The target was a bacterial 6-carboxy-5,6,7,8-tetrahydropterin synthase, with this sequence: MAGTQVMRKVKVEGGYLNFSSAHFITYSGKCERLHGHNYGVLVEVEGELGSDGLVFDFTILKKRTKEICQQLDHRFLLPVRNPHLELTRSSDGWEVRFRERRYVFPHSDVVELPIENSTSELLAQYICEKLCQVLEEYPTAGLRSIMVGVEEAPTQMAFYRQELHL

The starting binder was a nanobody of 119 residues: EVQLVESGGGLVQPGGSLRLSCAASGFTLSRFDMSWVRQAPGKGLEWVSYITGFRGETNYADSVKGRFTISRDNSKNTLYLQMNSLRAEDTASYYCARQDPLTGLLAVWGQGTLVTVSS

A model of the two together, with the target as the first chain:
Amino acid sequence: MAGTQVMRKVKVEGGYLNFSSAHFITYSGKCERLHGHNYGVLVEVEGELGSDGLVFDFTILKKRTKEICQQLDHRFLLPVRNPHLELTRSSDGWEVRFRERRYVFPHSDVVELPIENSTSELLAQYICEKLCQVLEEYPTAGLRSIMVGVEEAPTQMAFYRQELHL
Amino acid sequence: EVQLVESGGGLVQPGGSLRLSCAASGFTLSRFDMSWVRQAPGKGLEWVSYITGFRGETNYADSVKGRFTISRDNSKNTLYLQMNSLRAEDTASYYCARQDPLTGLLAVWGQGTLVTVSS
């Protein structure tokens, strides 16, 4: 039985929640040329107030989100589930092919993402899911949802929201 | 307390089948990348299979592909490994493990369950 508790929201955002990465996406039978963005990240959590009057500790939320961003930062965002790219892993790194184009990246320059395309929408989903995993070690019983926004350019933000079921 | 407890091991003849279970407590199993890892007597650890958190996408070592199936039941917070067409070389202690979301290392382990394939 869900209570009649009032849901509250807290949000973290700002210049410290970001990552700079290289990528390209596939769409409409095409593949973009290699380029990059300075991505901004926003996180909003919604839930019931705990006994201390908090929905969730801002310091923890900032810290854990920043850690996730740091893993993406200064990397090529490799969408390992993309059906249009030919992806070959070797001891030397990754080879990424689209038709006549060929890219070779050292392993250390790549972050492998379990997503179909490195769109802002799917990056928001990835970050949100990682944050859900990372926050499991904290008291989260009152949290209803976590939402992540990813901004690849000013005023262009995509969101993903994960409901948390107790 | 975060715990993983495996069960379902035993003695089976070549060509036979077994289903291993890994009961998780203290965390939501469906949110984490989970693996089965095995260790044959006198040998090192060999990764067998994983299932991703959330979407539940699976992957297998070449040595077991087509014979083993990893799955989970979210209502029971339990991971499974269905092992078919068993061979003598599948004899090992089987462990389930939870991947750390940031490091990628297998950081939480069960105690293991022994599978012996022998005629």

The site combined a helical surface on the target, including E129, K130, Q133, V134 and E136, with loop residues R81, P114 and E116. Residues are numbered sequentially along each chain, without an antibody numbering scheme.

At the start, the binder's CDR1 met target Q133 and E136 through T28, R31 and F32. In CDR2, F54 lay against target E129, Q133 and Q162, while R55 and E57 formed salt bridges with target E116 and R81, respectively. In CDR3, P101 and L102 rested on target V134, their backbones hydrogen-bonding to target K130 and Q71, respectively.

Every structure and every verdict on binding here came from computation, and none was measured. Each mutant was built on, and compared with, the best design up to that point, called the parent sequence.

## Mutant 1: E57W

According to the model, E57W in CDR2 likely enhanced binding. The binder's E57 had touched only target R81, with which it formed a salt bridge. W57 gave up that charge pairing but stayed against R81 and extended across target P114, I115 and E116. Elsewhere, binder F54 lost contact with target Q133.

A broad indole ring can lie against both an arginine and a proline, and the wider coverage probably outweighed the lost salt bridge. The swap also removed a negative charge near the acidic E116. E57W was carried forward.

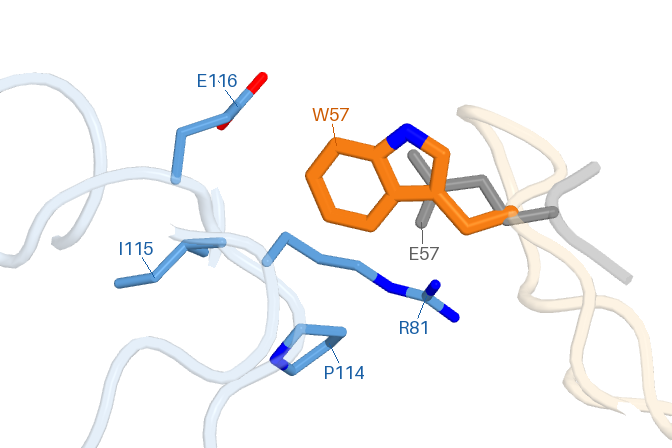
E57W is shown with the old side chain in gray, the new one in orange, and target R81, P114, I115 and E116 in blue. Each close-up shows one of several predicted models, with close polar atoms joined by dashes; a bond that most other predictions lack is treated as absent in the text.

## Mutant 2: R31V

With R31V in CDR1, the predicted interaction was essentially undisturbed. The binder's R31 had formed a salt bridge with target E136 and a backbone hydrogen bond to target Q133. V31 lost the salt bridge, kept the hydrogen bond and settled against Q133.

Salt bridges on a protein surface often contribute little because water competes for both partners, and the new contact may have covered any loss. The parent sequence was retained.

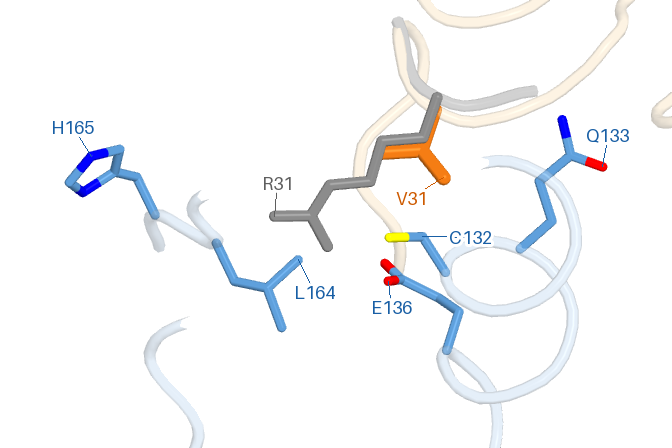
R31V is shown beside target C132, Q133, E136, L164 and H165.

## Mutant 3: R31I/Y50E

Against the parent sequence, R31I/Y50E was predicted to give a better binder. Like valine, I31 kept the backbone hydrogen bond to target Q133 and gave up the salt bridge with E136. In CDR2, the binder's Y50 had only grazed target R81, and E50 made no lasting contact with the target.

These contacts did not explain the gain, and because the swaps came together, neither could be credited alone. Both joined E57W in the parent sequence.

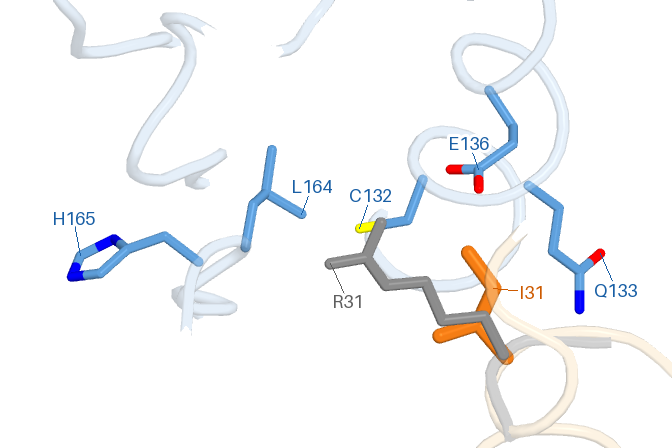
The R31I swap is shown with target C132, Q133, E136, L164 and H165.

## Mutant 4: P101L

With P101L in CDR3, affinity for the target was expected to fall sharply. The binder's P101 had nestled against target Q133 and V134 while its backbone hydrogen-bonded to K130. The mutant could not be placed on the target with confidence, so its contacts were unknown.

Proline is compact and restricts the backbone. Leucine may have loosened the loop, or been too bulky for this close approach to the helix. The swap was dropped.

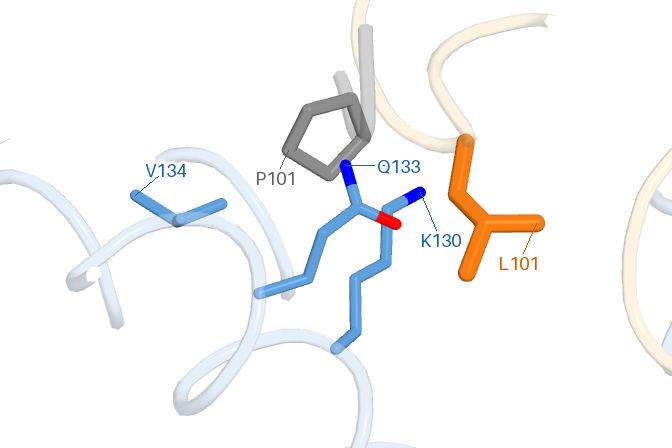
P101L is shown near target K130, Q133 and V134.

## Mutant 5: T28E/F32L

The model indicated that T28E/F32L, both in CDR1, likely diminished binding severely. The binder's T28 had hydrogen-bonded to target E136 through both backbone and side chain, and F32 had leaned on Q133 and E136. Again, no reliable bound arrangement emerged.

A glutamate at 28 could have been repelled by E136, and the shorter, branched leucine could have fitted the space at 32 poorly. The paired change could not distinguish these explanations, and neither swap was kept.

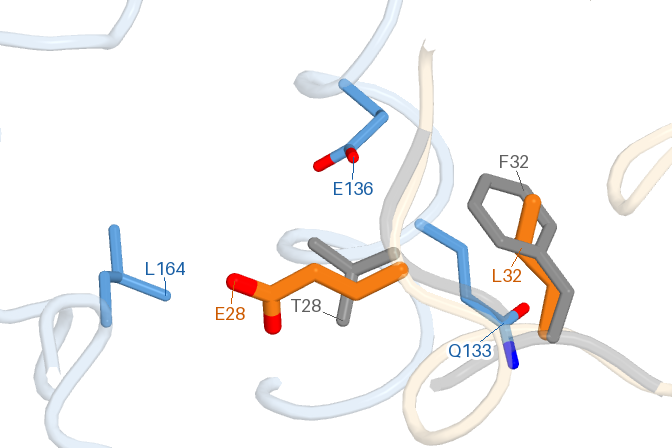
T28E and F32L are shown with target Q133, E136 and L164, with the mutant laid onto the earlier design's pose.

## Mutant 6: L102N

L102N in CDR3 badly undermined the modelled interaction. In the parent sequence, L102 lay against target E67 and V134. N102 lost both contacts and instead hydrogen-bonded to target R64.

Leucine can shield a valine and the carbon portion of a glutamate from water, which a small polar amide does poorly. The new hydrogen bond was apparently little compensation, and L102 stayed.

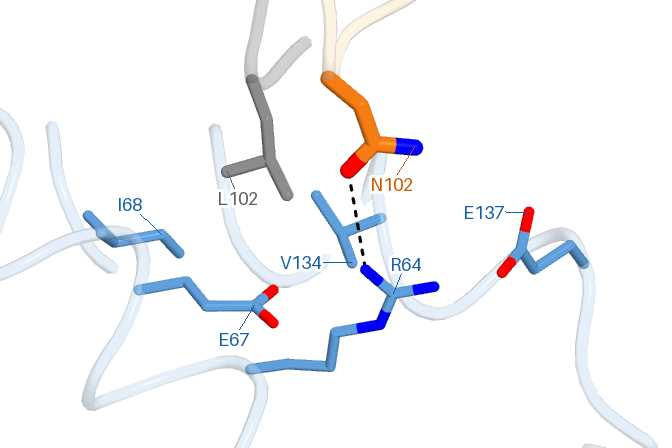
L102N is shown among target R64, E67, I68, V134 and E137.

## Mutant 7: F32M

F32M in CDR1 was predicted to make a better binder than the parent sequence. M32 touched the same target residues as F32, Q133 and E136, but its neighbors' contacts changed. Binder D33 gained a salt bridge with target K130 and a hydrogen bond to Q133, and binder I31 came against E136. Binder T28 lost its hydrogen bonds to E136.

The slimmer, flexible methionine plausibly let CDR1 sit differently on the helix, bringing D33 into play. On that reading, the benefit came through a neighboring residue. F32M was added to the parent sequence.

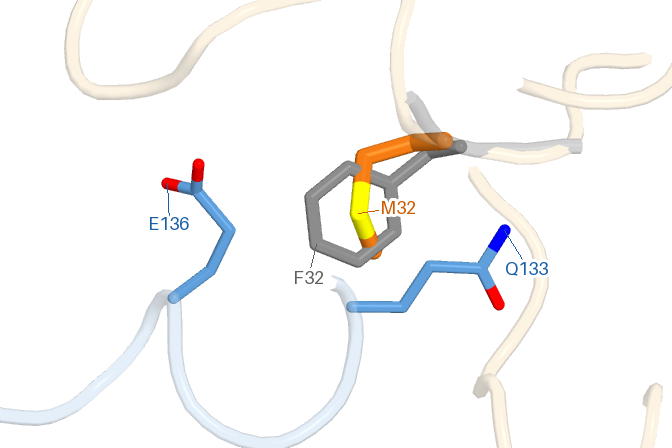
F32M is shown against target Q133 and E136.

## Mutant 8: D33Y

With D33Y in CDR1, affinity would probably drop steeply. The binder's D33 had paired with target K130 and hydrogen-bonded to Q133, whereas Y33 only brushed P114 and Q133. Binder T28 regained its bonds to target E136 and I31 reached C132, but CDR2 lost the hydrogen bonds that the parent's W57 made to the P114 backbone and that T58 and N59 made to R81.

A large neutral ring could not replace the charge pairing, and it may also have pushed CDR2 out of position. The swap was discarded.

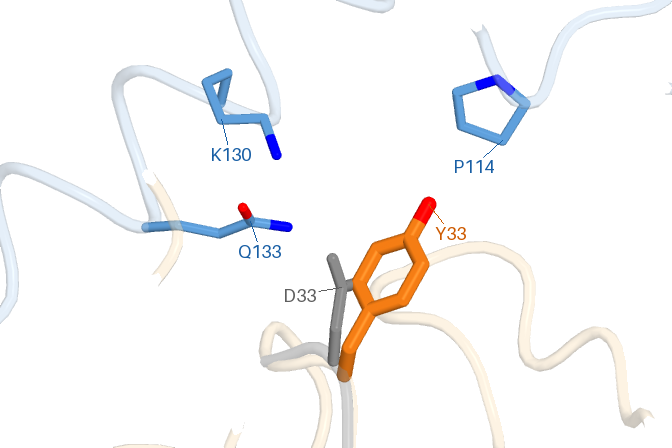
D33Y is shown with target P114, K130 and Q133.

## Mutant 9: L102F

By the model's account, L102F in CDR3 likely weakened binding greatly. F102 kept the leucine's contact with target E67 and added contact with Q71, including a backbone hydrogen bond, but it left V134. Binder W57 touched target I115 but lost its hydrogen bond to P114, and binder D33 lost its salt bridge with K130.

Hydrophobicity alone was apparently not enough here. Both asparagine and phenylalanine lost V134, suggesting that leucine's size and shape mattered along with its nonpolar character. The parent sequence kept L102.

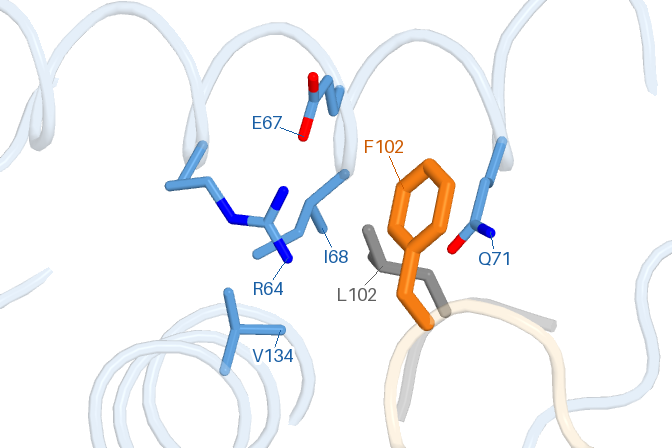
L102F is shown among target R64, E67, I68, Q71 and V134.

## Mutant 10: M32F/W57E

Under M32F/W57E, which restored two starting residues, the computed interaction was heavily undermined. F32 still touched target Q133 and E136, but binder D33 lost its bonds to K130 and Q133. E57 recovered the salt bridge with target R81, but gave up the tryptophan's hold on P114 and sat near the like-charged E116. Binder T58 lost its backbone bond to R81, and binder R55 came close to that positive residue. New contacts from T28 to target E136 and from I31 to Q133 did not make up the difference.

The loss could not be divided between the swaps, although it agreed with their earlier individual results. M32 and W57 remained.

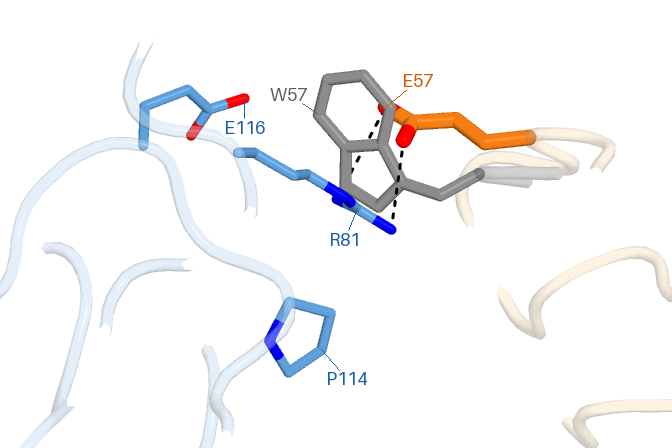
The W57E swap is shown with target R81, P114 and E116.

## Mutant 11: R55Y

Compared with the parent sequence, R55Y in CDR2 was predicted to leave a poorer binder. The binder's R55 had formed a salt bridge with target E116, while Y55 found no steady partner. Binder L102 gained a backbone hydrogen bond to target Q71.

Losing the positive charge opposite E116 was the likeliest cause, since the ring supplied nothing in its place. The swap was not kept.

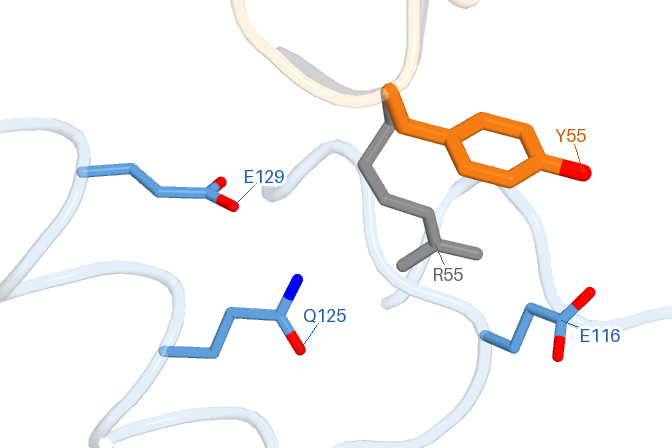
R55Y is shown near target E116, Q125 and E129.

## Mutant 12: R55K/T58D

With R55K/T58D in CDR2, affinity would probably stay about where it was. K55 preserved the salt bridge with target E116, and D58 preserved the backbone hydrogen bond to target R81. Binder L102 again gained its bond to target Q71.

Lysine and arginine both offer a positive charge on a long side chain, and a backbone bond can survive a side-chain change. That would explain the tolerance, though the swaps were not tested separately. The parent sequence stood.

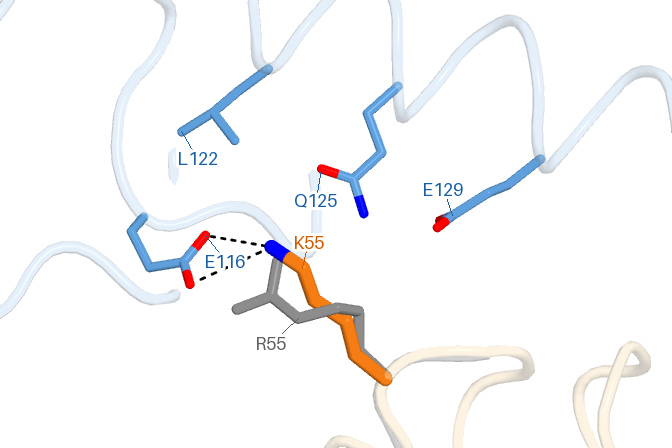
The R55K swap is shown with target E116, L122, Q125 and E129.

## Mutant 13: D33E

The model suggested that D33E in CDR1 likely reduced binding. E33 kept the hydrogen bond to target Q133 but lost the salt bridge with K130. Binder T28 gained a hydrogen bond to target E136, while binder W57 lost its bond to the P114 backbone.

The charge was unchanged, so the extra methylene probably misplaced the carboxylate. Together with the larger predicted loss for tyrosine, this pointed to a need for a short acid. D33 was retained.

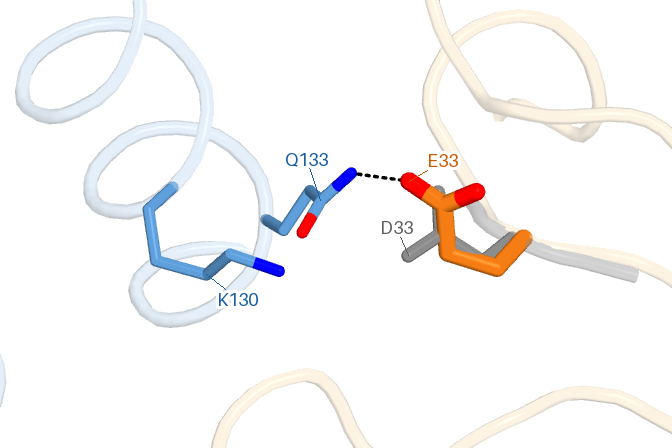
D33E is shown beside target K130 and Q133.

## Mutant 14: F54M

F54M in CDR2 weakened the predicted interaction. M54 touched target E129, C132 and Q162, just as F54 did in the parent sequence. However, binder W57 came away from target P114, and binder T58 lost its backbone bond to R81. Gains appeared between binder T28 and target E136, R55 and E129, and L102 and Q71.

The contacts at 54 did not themselves explain the decline. The rigid ring may have filled that surface better and steadied the rest of CDR2. F54 stayed.

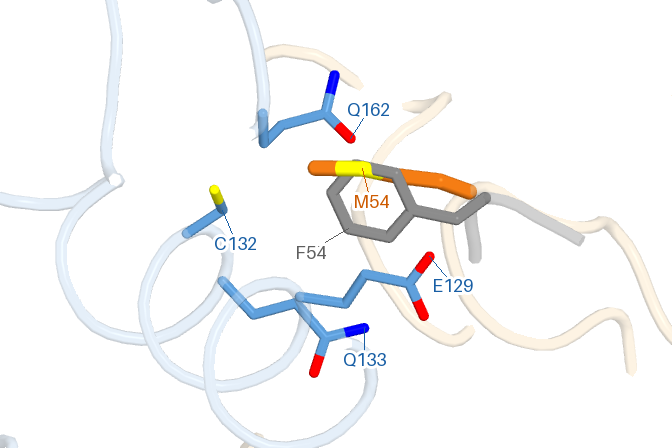
F54M is shown against target E129, C132, Q133 and Q162.

## Mutant 15: I31V

Relative to the parent sequence, I31V in CDR1 was predicted to leave binding about the same. V31 kept the backbone hydrogen bond to target Q133 and the contact with E136, and also rested against Q133. Binder L102 gained its bond to target Q71.

Arginine, isoleucine and valine had all supported the backbone bond at 31, which probably mattered more than the side chain. The parent sequence kept I31.

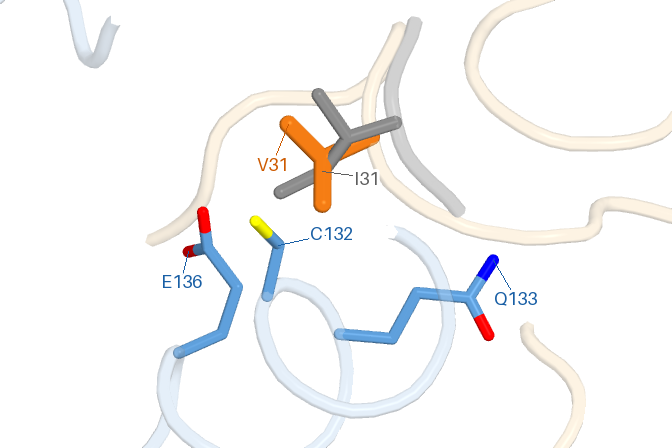
I31V is shown with target C132, Q133 and E136.

## The resulting design

The best design overall was mutant 7, carrying R31I/F32M/Y50E/E57W. It had a confidently modelled interface and was predicted to bind far better than the starting nanobody.

Its sequence was: EVQLVESGGGLVQPGGSLRLSCAASGFTLSIMDMSWVRQAPGKGLEWVSEITGFRGWTNYADSVKGRFTISRDNSKNTLYLQMNSLRAEDTASYYCARQDPLTGLLAVWGQGTLVTVSS

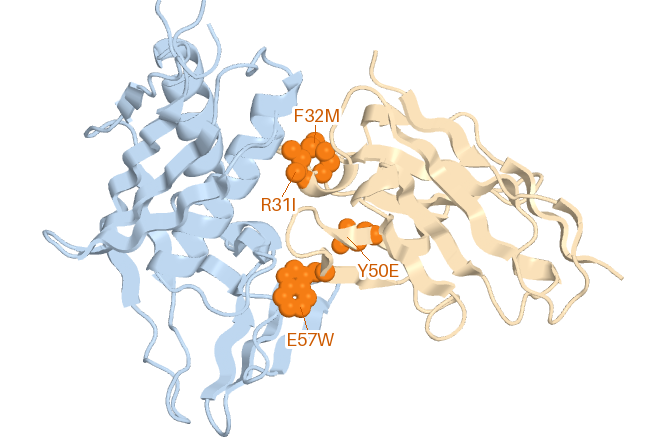
The final complex is shown with the target in pale blue, the binder in pale orange, and the side chains that differ from the start as orange spheres.

## What the predictions favored

Along the target helix bearing K130, Q133 and V134, the predictions favored a close fit. They preferred flexible methionine at binder position 32, a short acid at 33 to reach K130, compact proline at 101, and leucine at 102 to cover V134 and E67. Phenylalanine at 54 was favored beside target E129, C132 and Q162.

At the target loops, they favored a broad aromatic side chain at binder position 57, spanning R81, P114 and E116, and a positive charge at 55 to pair with E116. Positions 31 and 58 hydrogen-bonded through their backbones and appeared more tolerant, while the contribution of E50 remained unresolved.

The changes to avoid were a longer or bulkier residue at 33, leucine at 101, asparagine or phenylalanine at 102, methionine at 54, tyrosine at 55, glutamate at 57, and the T28E/F32L pair. Keeping the same charge or hydrophobic character did not ensure that predicted binding held up, so the fit of each side chain and its effect on its neighbors deserved equal attention.